# Engineering a nanobody against a YybH family protein

Target, a YybH family protein from Flavobacteriaceae: MNFINGNITRIVERYTTDAKLFPNDSEIIEGFYDISKHFTMPENVKIVSHKIFPSEIKVVNENAYAYGTYEGTTLTPEGEKISWKGKYVNVWRKENGEWKVYLEIWNSIPL

Starting nanobody, numbered sequentially along the chain: QVQLQESGGGLVQAGGSLRLSCAASGNVDIKLYMGWYRQAPGKEREFVANIIHWGHVGRADSVKGRFTISRDNAKNTVYLQMNSLKPEDTAVYYCASDFRKYWGQGTQVTVSS

In silico complex, binder last:
Amino acid sequence: MNFINGNITRIVERYTTDAKLFPNDSEIIEGFYDISKHFTMPENVKIVSHKIFPSEIKVVNENAYAYGTYEGTTLTPEGEKISWKGKYVNVWRKENGEWKVYLEIWNSIPL
Amino acid sequence: QVQLQESGGGLVQAGGSLRLSCAASGNVDIKLYMGWYRQAPGKEREFVANIIHWGHVGRADSVKGRFTISRDNAKNTVYLQMNSLKPEDTAVYYCASDFRKYWGQGTQVTVSS
Repeated sequence: MNFINGNITRIVERYTTDAKLFPNDSEIIEGFYDISKHFTMPENVKIVSHKIFPSEIKVVNENAYAYGTYEGTTLTPEGEKISWKGKYVNVWRKENGEWKVYLEIWNSIPL
Repeated sequence: QVQLQESGGGLVQAGGSLRLSCAASGNVDIKLYMGWYRQAPGKEREFVANIIHWGHVGRADSVKGRFTISRDNAKNTVYLQMNSLKPEDTAVYYCASDFRKYWGQGTQVTVSS
């Protein structure tokens, strides 16, 4: 996932219309509205770095799965940088001819 | 106005466990940032653990593998599960919100040998 620039519309458009997110600290999140809310940051909190390191991507017919790790950095309103990293698994599916994320789970690798 | 109230401290024998709670009220977003810090007598306040947006956590090396931070958004509460407690964990434990802008009053944890 690429959160640099804070474009929530582009982020949500990477997901299928029936996508589901599996955060480690909440219930399953479904649908564009709740997915958008989940990724929205308050004013002056910004993701200033986000790198994804895929370990495997495999296409199986009309589906694909991938897993890997990621890391990122958040800039706080006070100017502090907070680093984070984690691991993910996602399932992709074609929707209107475009590959989009259908299911996604991630969890933190504590720093 | 933000208010943070810690609870769950007490006296426990070395090797034991405690679960601290931090109940938040007011205009606070516990999904964004919550942290635990501690201060032993005569020492500076030190970081213990935090949980930030999208479920990412951090922990001090001294508590890694022993302490777990979690949150319950429905109760607006953050927890610190402390296992395998040692006498050097004795301190007043504080929770913090909004990237350490707001602090609770603290709860005493005392670990006896």

Every structure and binding outcome here was computed, and none was measured.

## L32R + I51F

The nanobody's Leu32, in CDR1, lay against the target's Pro42, while Ile51, in CDR2, made no consistent target contact. Predicted affinity fell sharply, and the variant could not be placed reliably. Arginine may have suited the nonpolar contact poorly, or phenylalanine may have crowded the nanobody's own fold.

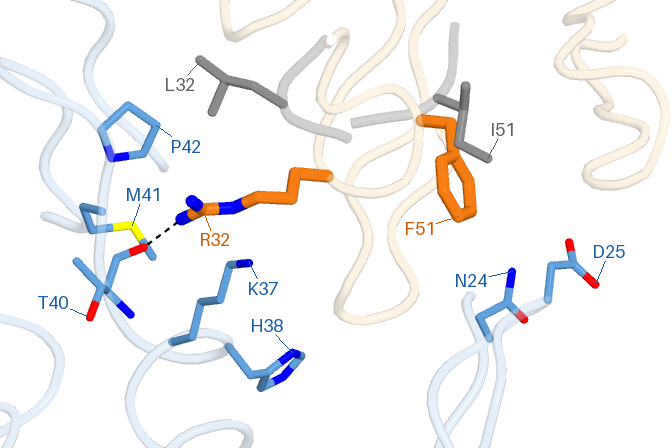
L32R + I51F near target His38, Met41 and Pro42, with old side chains gray, new ones orange and target residues blue. Dashes in these pictures mark polar contacts in a single prediction; the description keeps to bonds found in a majority of the models.

## Y33S + R100K

In the starting nanobody, Tyr33 of CDR1 touched the target's Ile82, and Arg100 of CDR3 formed a salt bridge with the target's Glu80. Predicted binding was stronger, and both mutations were carried forward. Lys100 preserved the charge pairing, while Ser33 had no persistent contact. The contacts do not explain the gain.

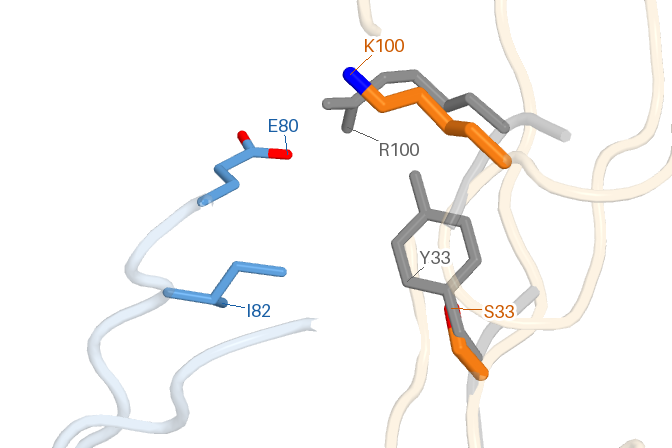
Y33S + R100K beside target Glu80 and Ile82.

## L32R + I52V

In the best design so far, Leu32 touched the target's Pro42 and Val45, and Ile52 of CDR2 met its Trp84. Predicted affinity decreased greatly, with no dependable binding orientation. Both variants carrying Arg32 behaved this way, which casts suspicion on placing a charge there, although neither tested it alone.

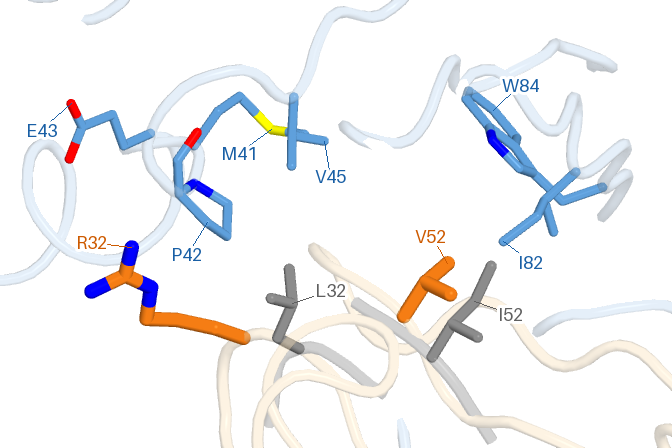
L32R + I52V near target Pro42, Val45 and Trp84.

## L32V + W54A

This variant shortened Leu32, beside the target's Pro42 and Val45, and Trp54 of CDR2. The tryptophan nestled among target Phe3, His38, Phe39, Met41, Ile47 and Trp84, with hydrogen bonds to the His38 backbone and, through its own backbone, to Trp106.

Predicted binding was much weaker. Val32 reached only Pro42, Ala54 kept only the Trp106 bond, and backbone bonds to the target's Leu111 disappeared. Emptying a largely hydrophobic pocket was probably the greater cost.

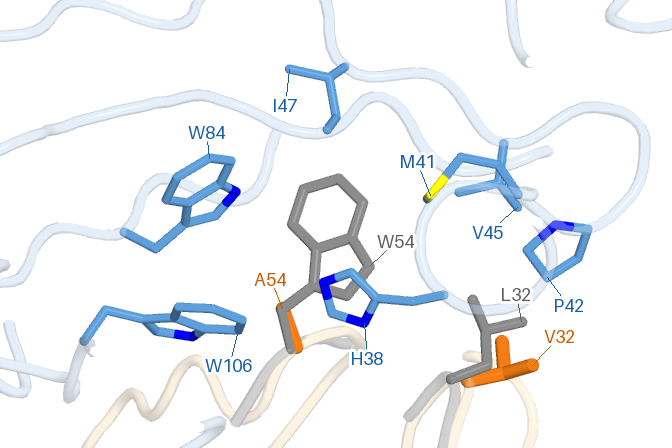
L32V + W54A with target His38, Pro42, Ile47 and Trp84.

## V57I + G58R

In CDR2, Val57 rested on the target's Pro110 and hydrogen-bonded through its backbone to Ser108 and Leu111. Neighboring Gly58 only grazed Leu111.

Predicted affinity rose, making this the best design so far. Ile57 retained valine's contacts, while Arg58 and the nanobody's Ile52 both gained contact with the target's Ile82. Arginine's long hydrocarbon stem can cover a nonpolar surface, so fuller packing may explain the gain, though neither mutation can take sole credit.

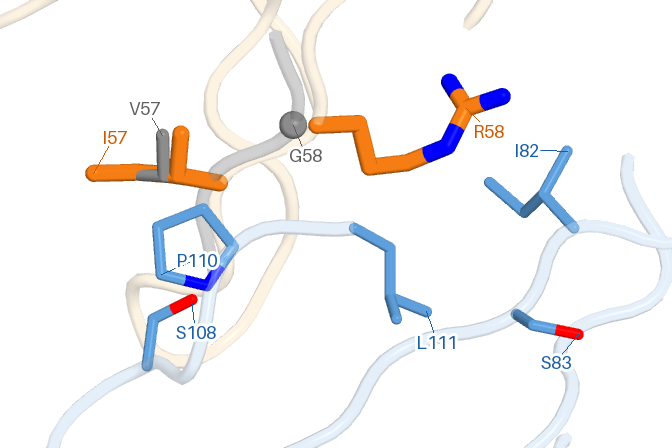
V57I + G58R near target Ile82, Ser108, Pro110 and Leu111.

## I57V + F99T

The nanobody's Ile57 lay along target Ser108, Pro110 and Leu111, and Phe99 of CDR3 covered target Val45, Thr76, Pro77 and Ile82. The pair was predicted to be very harmful. Val57 kept the backbone bonds, but Thr99 hardly reached the target, and the Leu32–Pro42 contact and Lys100–Glu80 bridge were lost. Threonine was probably too small to replace the ring.

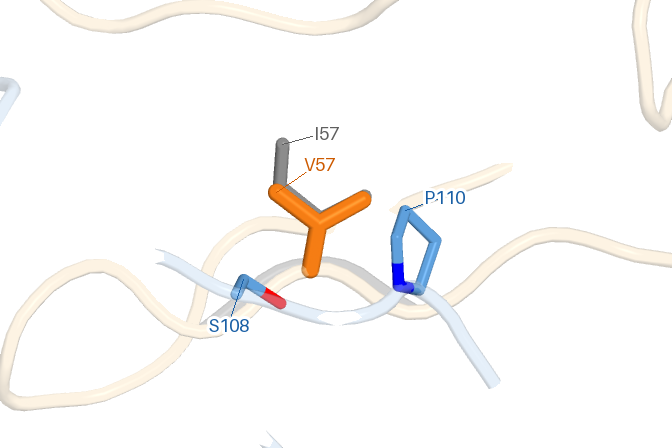
I57V beside target Ser108 and Pro110.

## R59E + F99V

Arg59 of CDR2 shared a backbone hydrogen bond with the target's Leu111, while Phe99 spanned the patch around its Pro77. Predicted affinity decreased. Glu59 kept the bond and touched the target's Pro110, but Val99 only skimmed the surface, and the same Pro42 and Glu80 contacts vanished. Hydrophobicity without reach seemed insufficient at position 99.

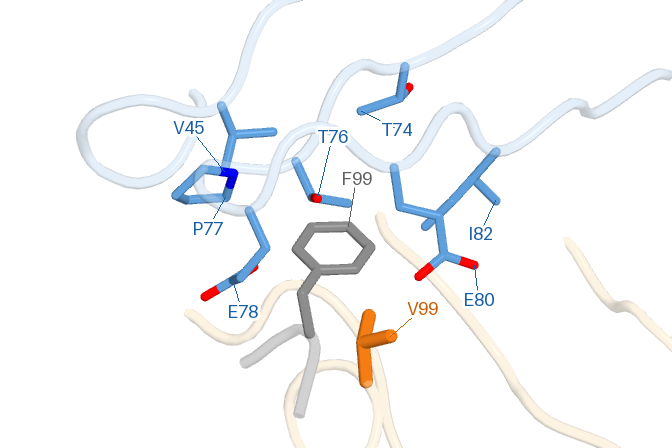
F99V near target Val45, Thr76, Pro77 and Ile82.

## I57V + R58Y

The nanobody's Ile57 sat on the target's Pro110, and Arg58 leaned on its Ile82. Predicted binding was far weaker. Val57 preserved the existing contacts and Tyr58 touched both Ile82 and Leu111, but the nanobody's Ile52 lost Ile82. A rigid ring may have disturbed neighboring packing, though the contacts scarcely explain so large a decline.

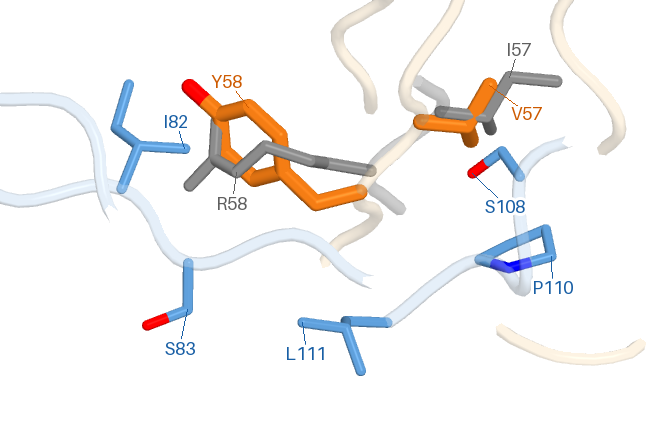
I57V + R58Y near target Ile82, Pro110 and Leu111.

## I57W + R59G

Both Ile57 and Arg59 were hydrogen-bonded to the backbone of the target's Leu111. With these mutations, predicted affinity fell. Both bonds disappeared, and the nanobody's Ile52 lost target Ile82 and Trp84. Arg58 replaced Lys100 as the partner of the target's Glu80. A bulky residue near a flexible glycine may have shifted CDR2.

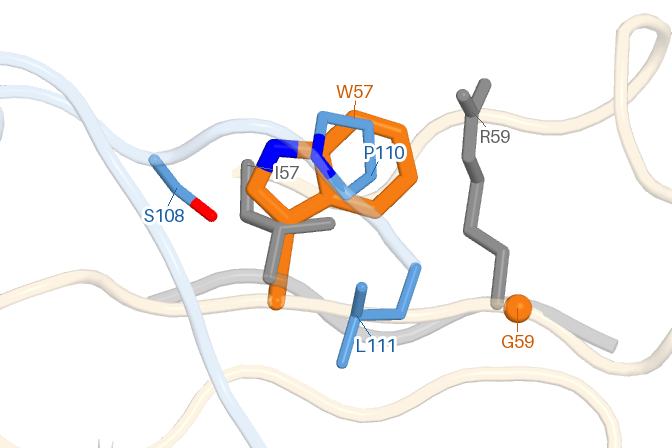
I57W + R59G beside target Ser108, Pro110 and Leu111.

## I57L + F99V

This variant replaced Ile57, on the target's Pro110, and Phe99, on the patch around its Pro77. Predicted affinity dropped steeply. Leu57 maintained the backbone bonds, but Val99 touched only Ile82, and framework Arg71 lost its salt bridge to the target's Asp25. The decline exceeded that of R59E + F99V, suggesting that the accompanying mutation also mattered.

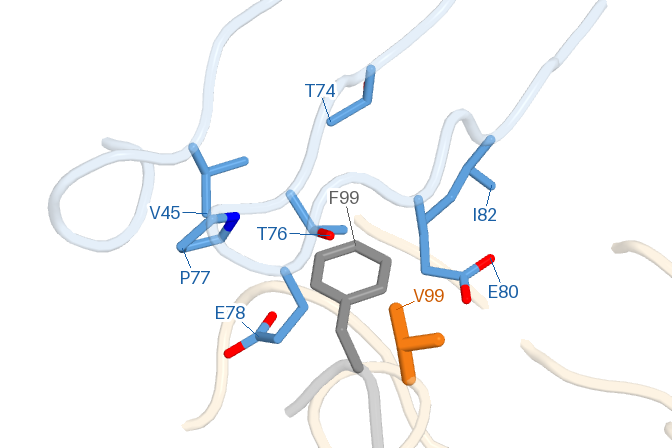
F99V with target Thr76, Pro77 and Ile82.

## L32H + F99L

The nanobody's Leu32 and Phe99 shared the target's Val45, with Leu32 also touching Pro42 and Phe99 reaching Thr76, Pro77 and Ile82. Predicted binding weakened greatly. The more polar His32 made no lasting contact, and Leu99 retained only Thr76. Even a sizable aliphatic side chain apparently covered this patch less well than a flat ring.

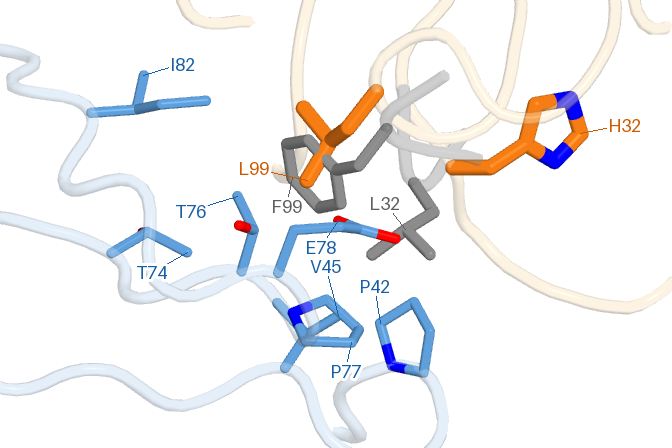
L32H + F99L near target Pro42, Val45 and Thr76.

## H53F + W54F

His53 of CDR2 touched the target's Met41 and Trp84 and hydrogen-bonded to its Thr74, while Trp54 filled the adjacent pocket. The changes were predicted to be strongly harmful. Phe53 kept the packing but lost the hydrogen bond. Phe54 packed only against His38 and Phe39 and no longer bonded to the His38 backbone. Phenylalanine lacks a ring nitrogen, so aromatic character alone was probably not enough.

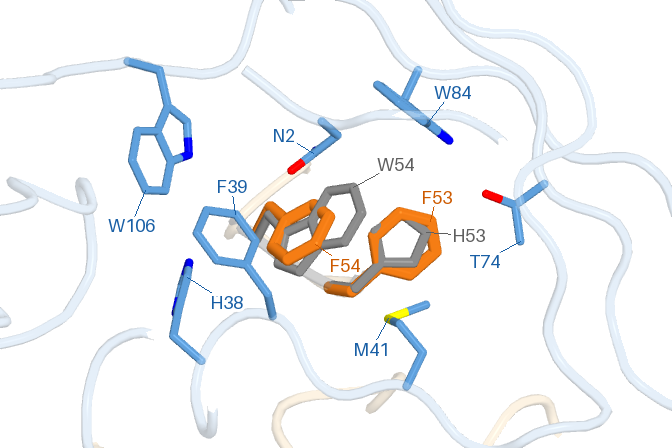
H53F + W54F among target His38, Phe39, Thr74 and Trp84.

## H53W + R59F

The nanobody's His53 bonded to the target's Thr74, and Arg59 to its Leu111 backbone. Predicted affinity fell a long way. Phe59 preserved the backbone bond and added contact with Pro110. Trp53 touched Met41, Thr74 and Trp84 without the hydrogen bond, and the Ile52–Ile82 and Phe99–Pro77 contacts were lost. The larger ring may have pushed its neighbors away from the target.

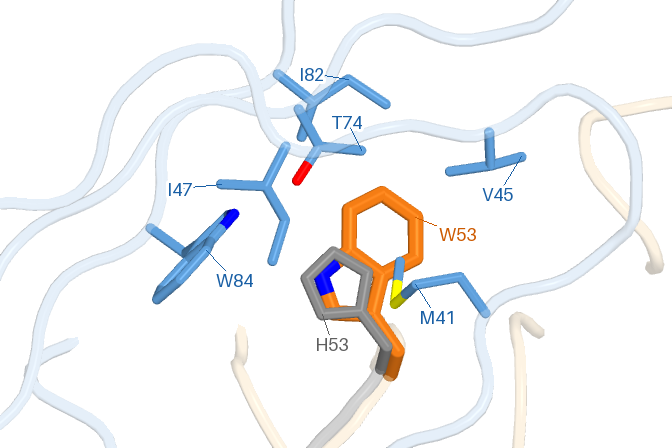
H53W beside target Met41, Thr74 and Trp84.

## L32Y + H53R

Leu32 lay on the target's Pro42 and Val45, and His53 on its Met41, Thr74 and Trp84. Predicted binding was markedly weaker. Tyr32 packed more widely and took over the Thr74 hydrogen bond, while Arg53 bonded instead to the target's backbone at His38 and Thr40. However, the nanobody's Trp54 lost Phe39, and Ile57 lost Ser108 and Pro110. The new contacts seemingly came at the expense of CDR2's fit.

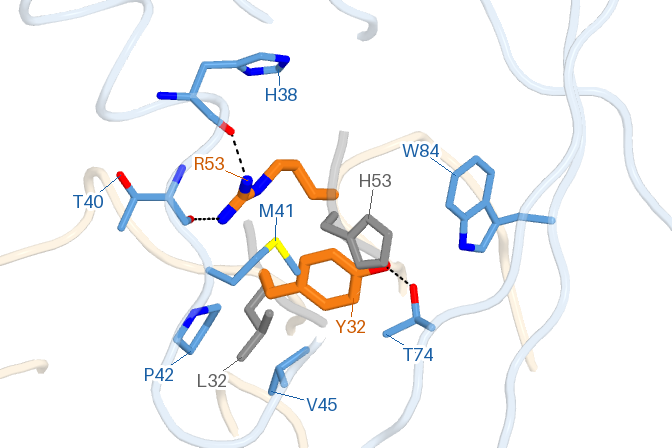
L32Y + H53R near target His38, Thr40, Pro42 and Thr74.

## R58F + F99T

The nanobody's Arg58 and Phe99 both touched the target's Ile82, with Phe99 extending to Val45, Thr76 and Pro77. Predicted affinity decreased drastically, and no trustworthy arrangement of the complex emerged. That left no contacts to interpret, although earlier variants with a ring at 58 or threonine at 99 had also fared badly.

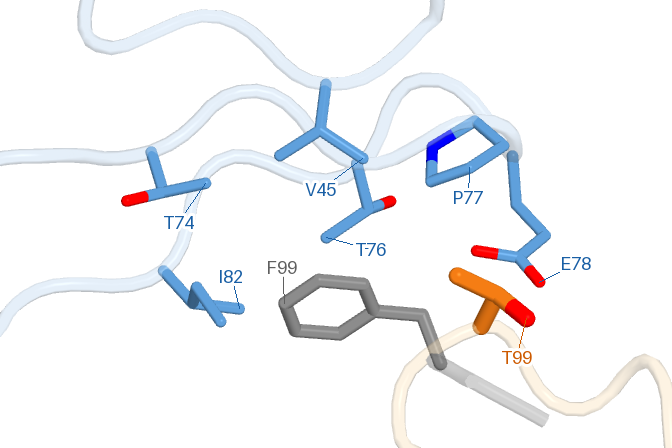
F99T, with the variant superimposed on the earlier design's pose, near target Val45, Thr76, Pro77 and Ile82.

## F99K + K100D

In CDR3, Phe99 covered the patch around the target's Pro77, and Lys100 paired with its Glu80. Predicted affinity decreased. Lys99 took over the salt bridge but abandoned the ring's contacts, and Asp100 had no stable partner. Relocating the positive charge apparently did not compensate for the lost nonpolar packing.

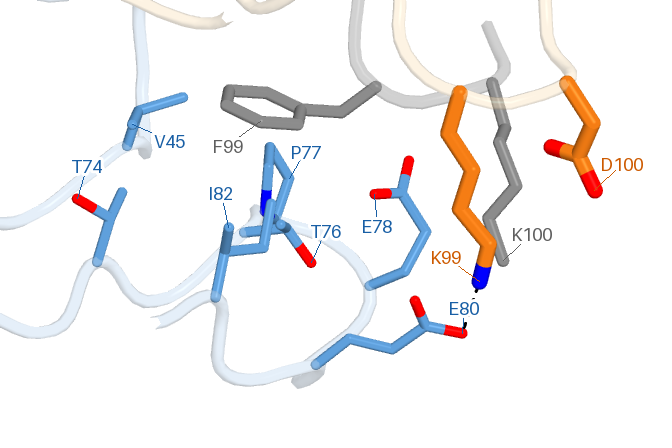
F99K + K100D near target Thr76, Pro77, Glu80 and Ile82.

## The best design and what the target favors

The best design overall carried Y33S + V57I + G58R + R100K. Its interface was modelled with confidence, and its predicted binding was much stronger than that of the starting nanobody.

Final sequence: QVQLQESGGGLVQAGGSLRLSCAASGNVDIKLSMGWYRQAPGKEREFVANIIHWGHIRRADSVKGRFTISRDNAKNTVYLQMNSLKPEDTAVYYCASDFKKYWGQGTQVTVSS

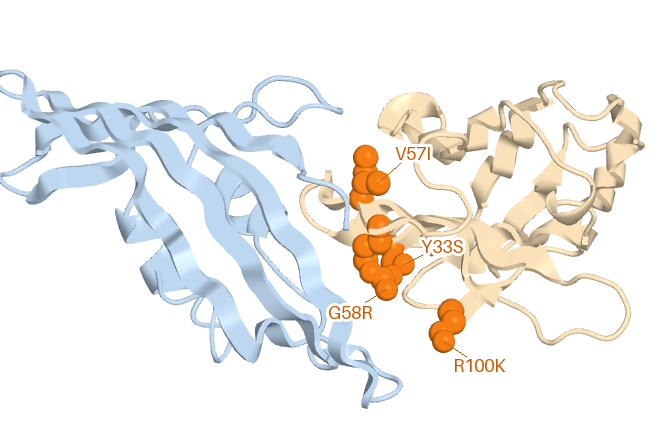
The final complex, with the target pale blue, the nanobody pale orange and side chains differing from the start as orange spheres.

Because mutations came in pairs, preferences at single positions remain inferences. The predictions favored an interface centered on CDR2: tryptophan at 54 to fill the target's pocket and bond to His38, and a compact, hydrogen-bonding histidine at 53 facing Thr74. They favored isoleucines at 52 and 57 and arginine at 58, together covering target Trp84, Pro110 and Ile82, with backbone bonds from 57 and 59 to Leu111. The nanobody's His56, bonded to the target's Tyr70, and framework Arg71 and Asn73, facing its Asp25, also made contact but were never varied.

In the other loops, the predictions favored leucine at 32 against target Pro42 and Val45, phenylalanine at 99 across the Pro77 patch, and a positive charge at 100 opposite Glu80. Position 33 did not need a ring. They argued against shrinking Trp54, removing the ring at 99, putting charged or polar residues at 32, and placing bulkier side chains at 53 or aromatic ones at 58, even where these added contacts.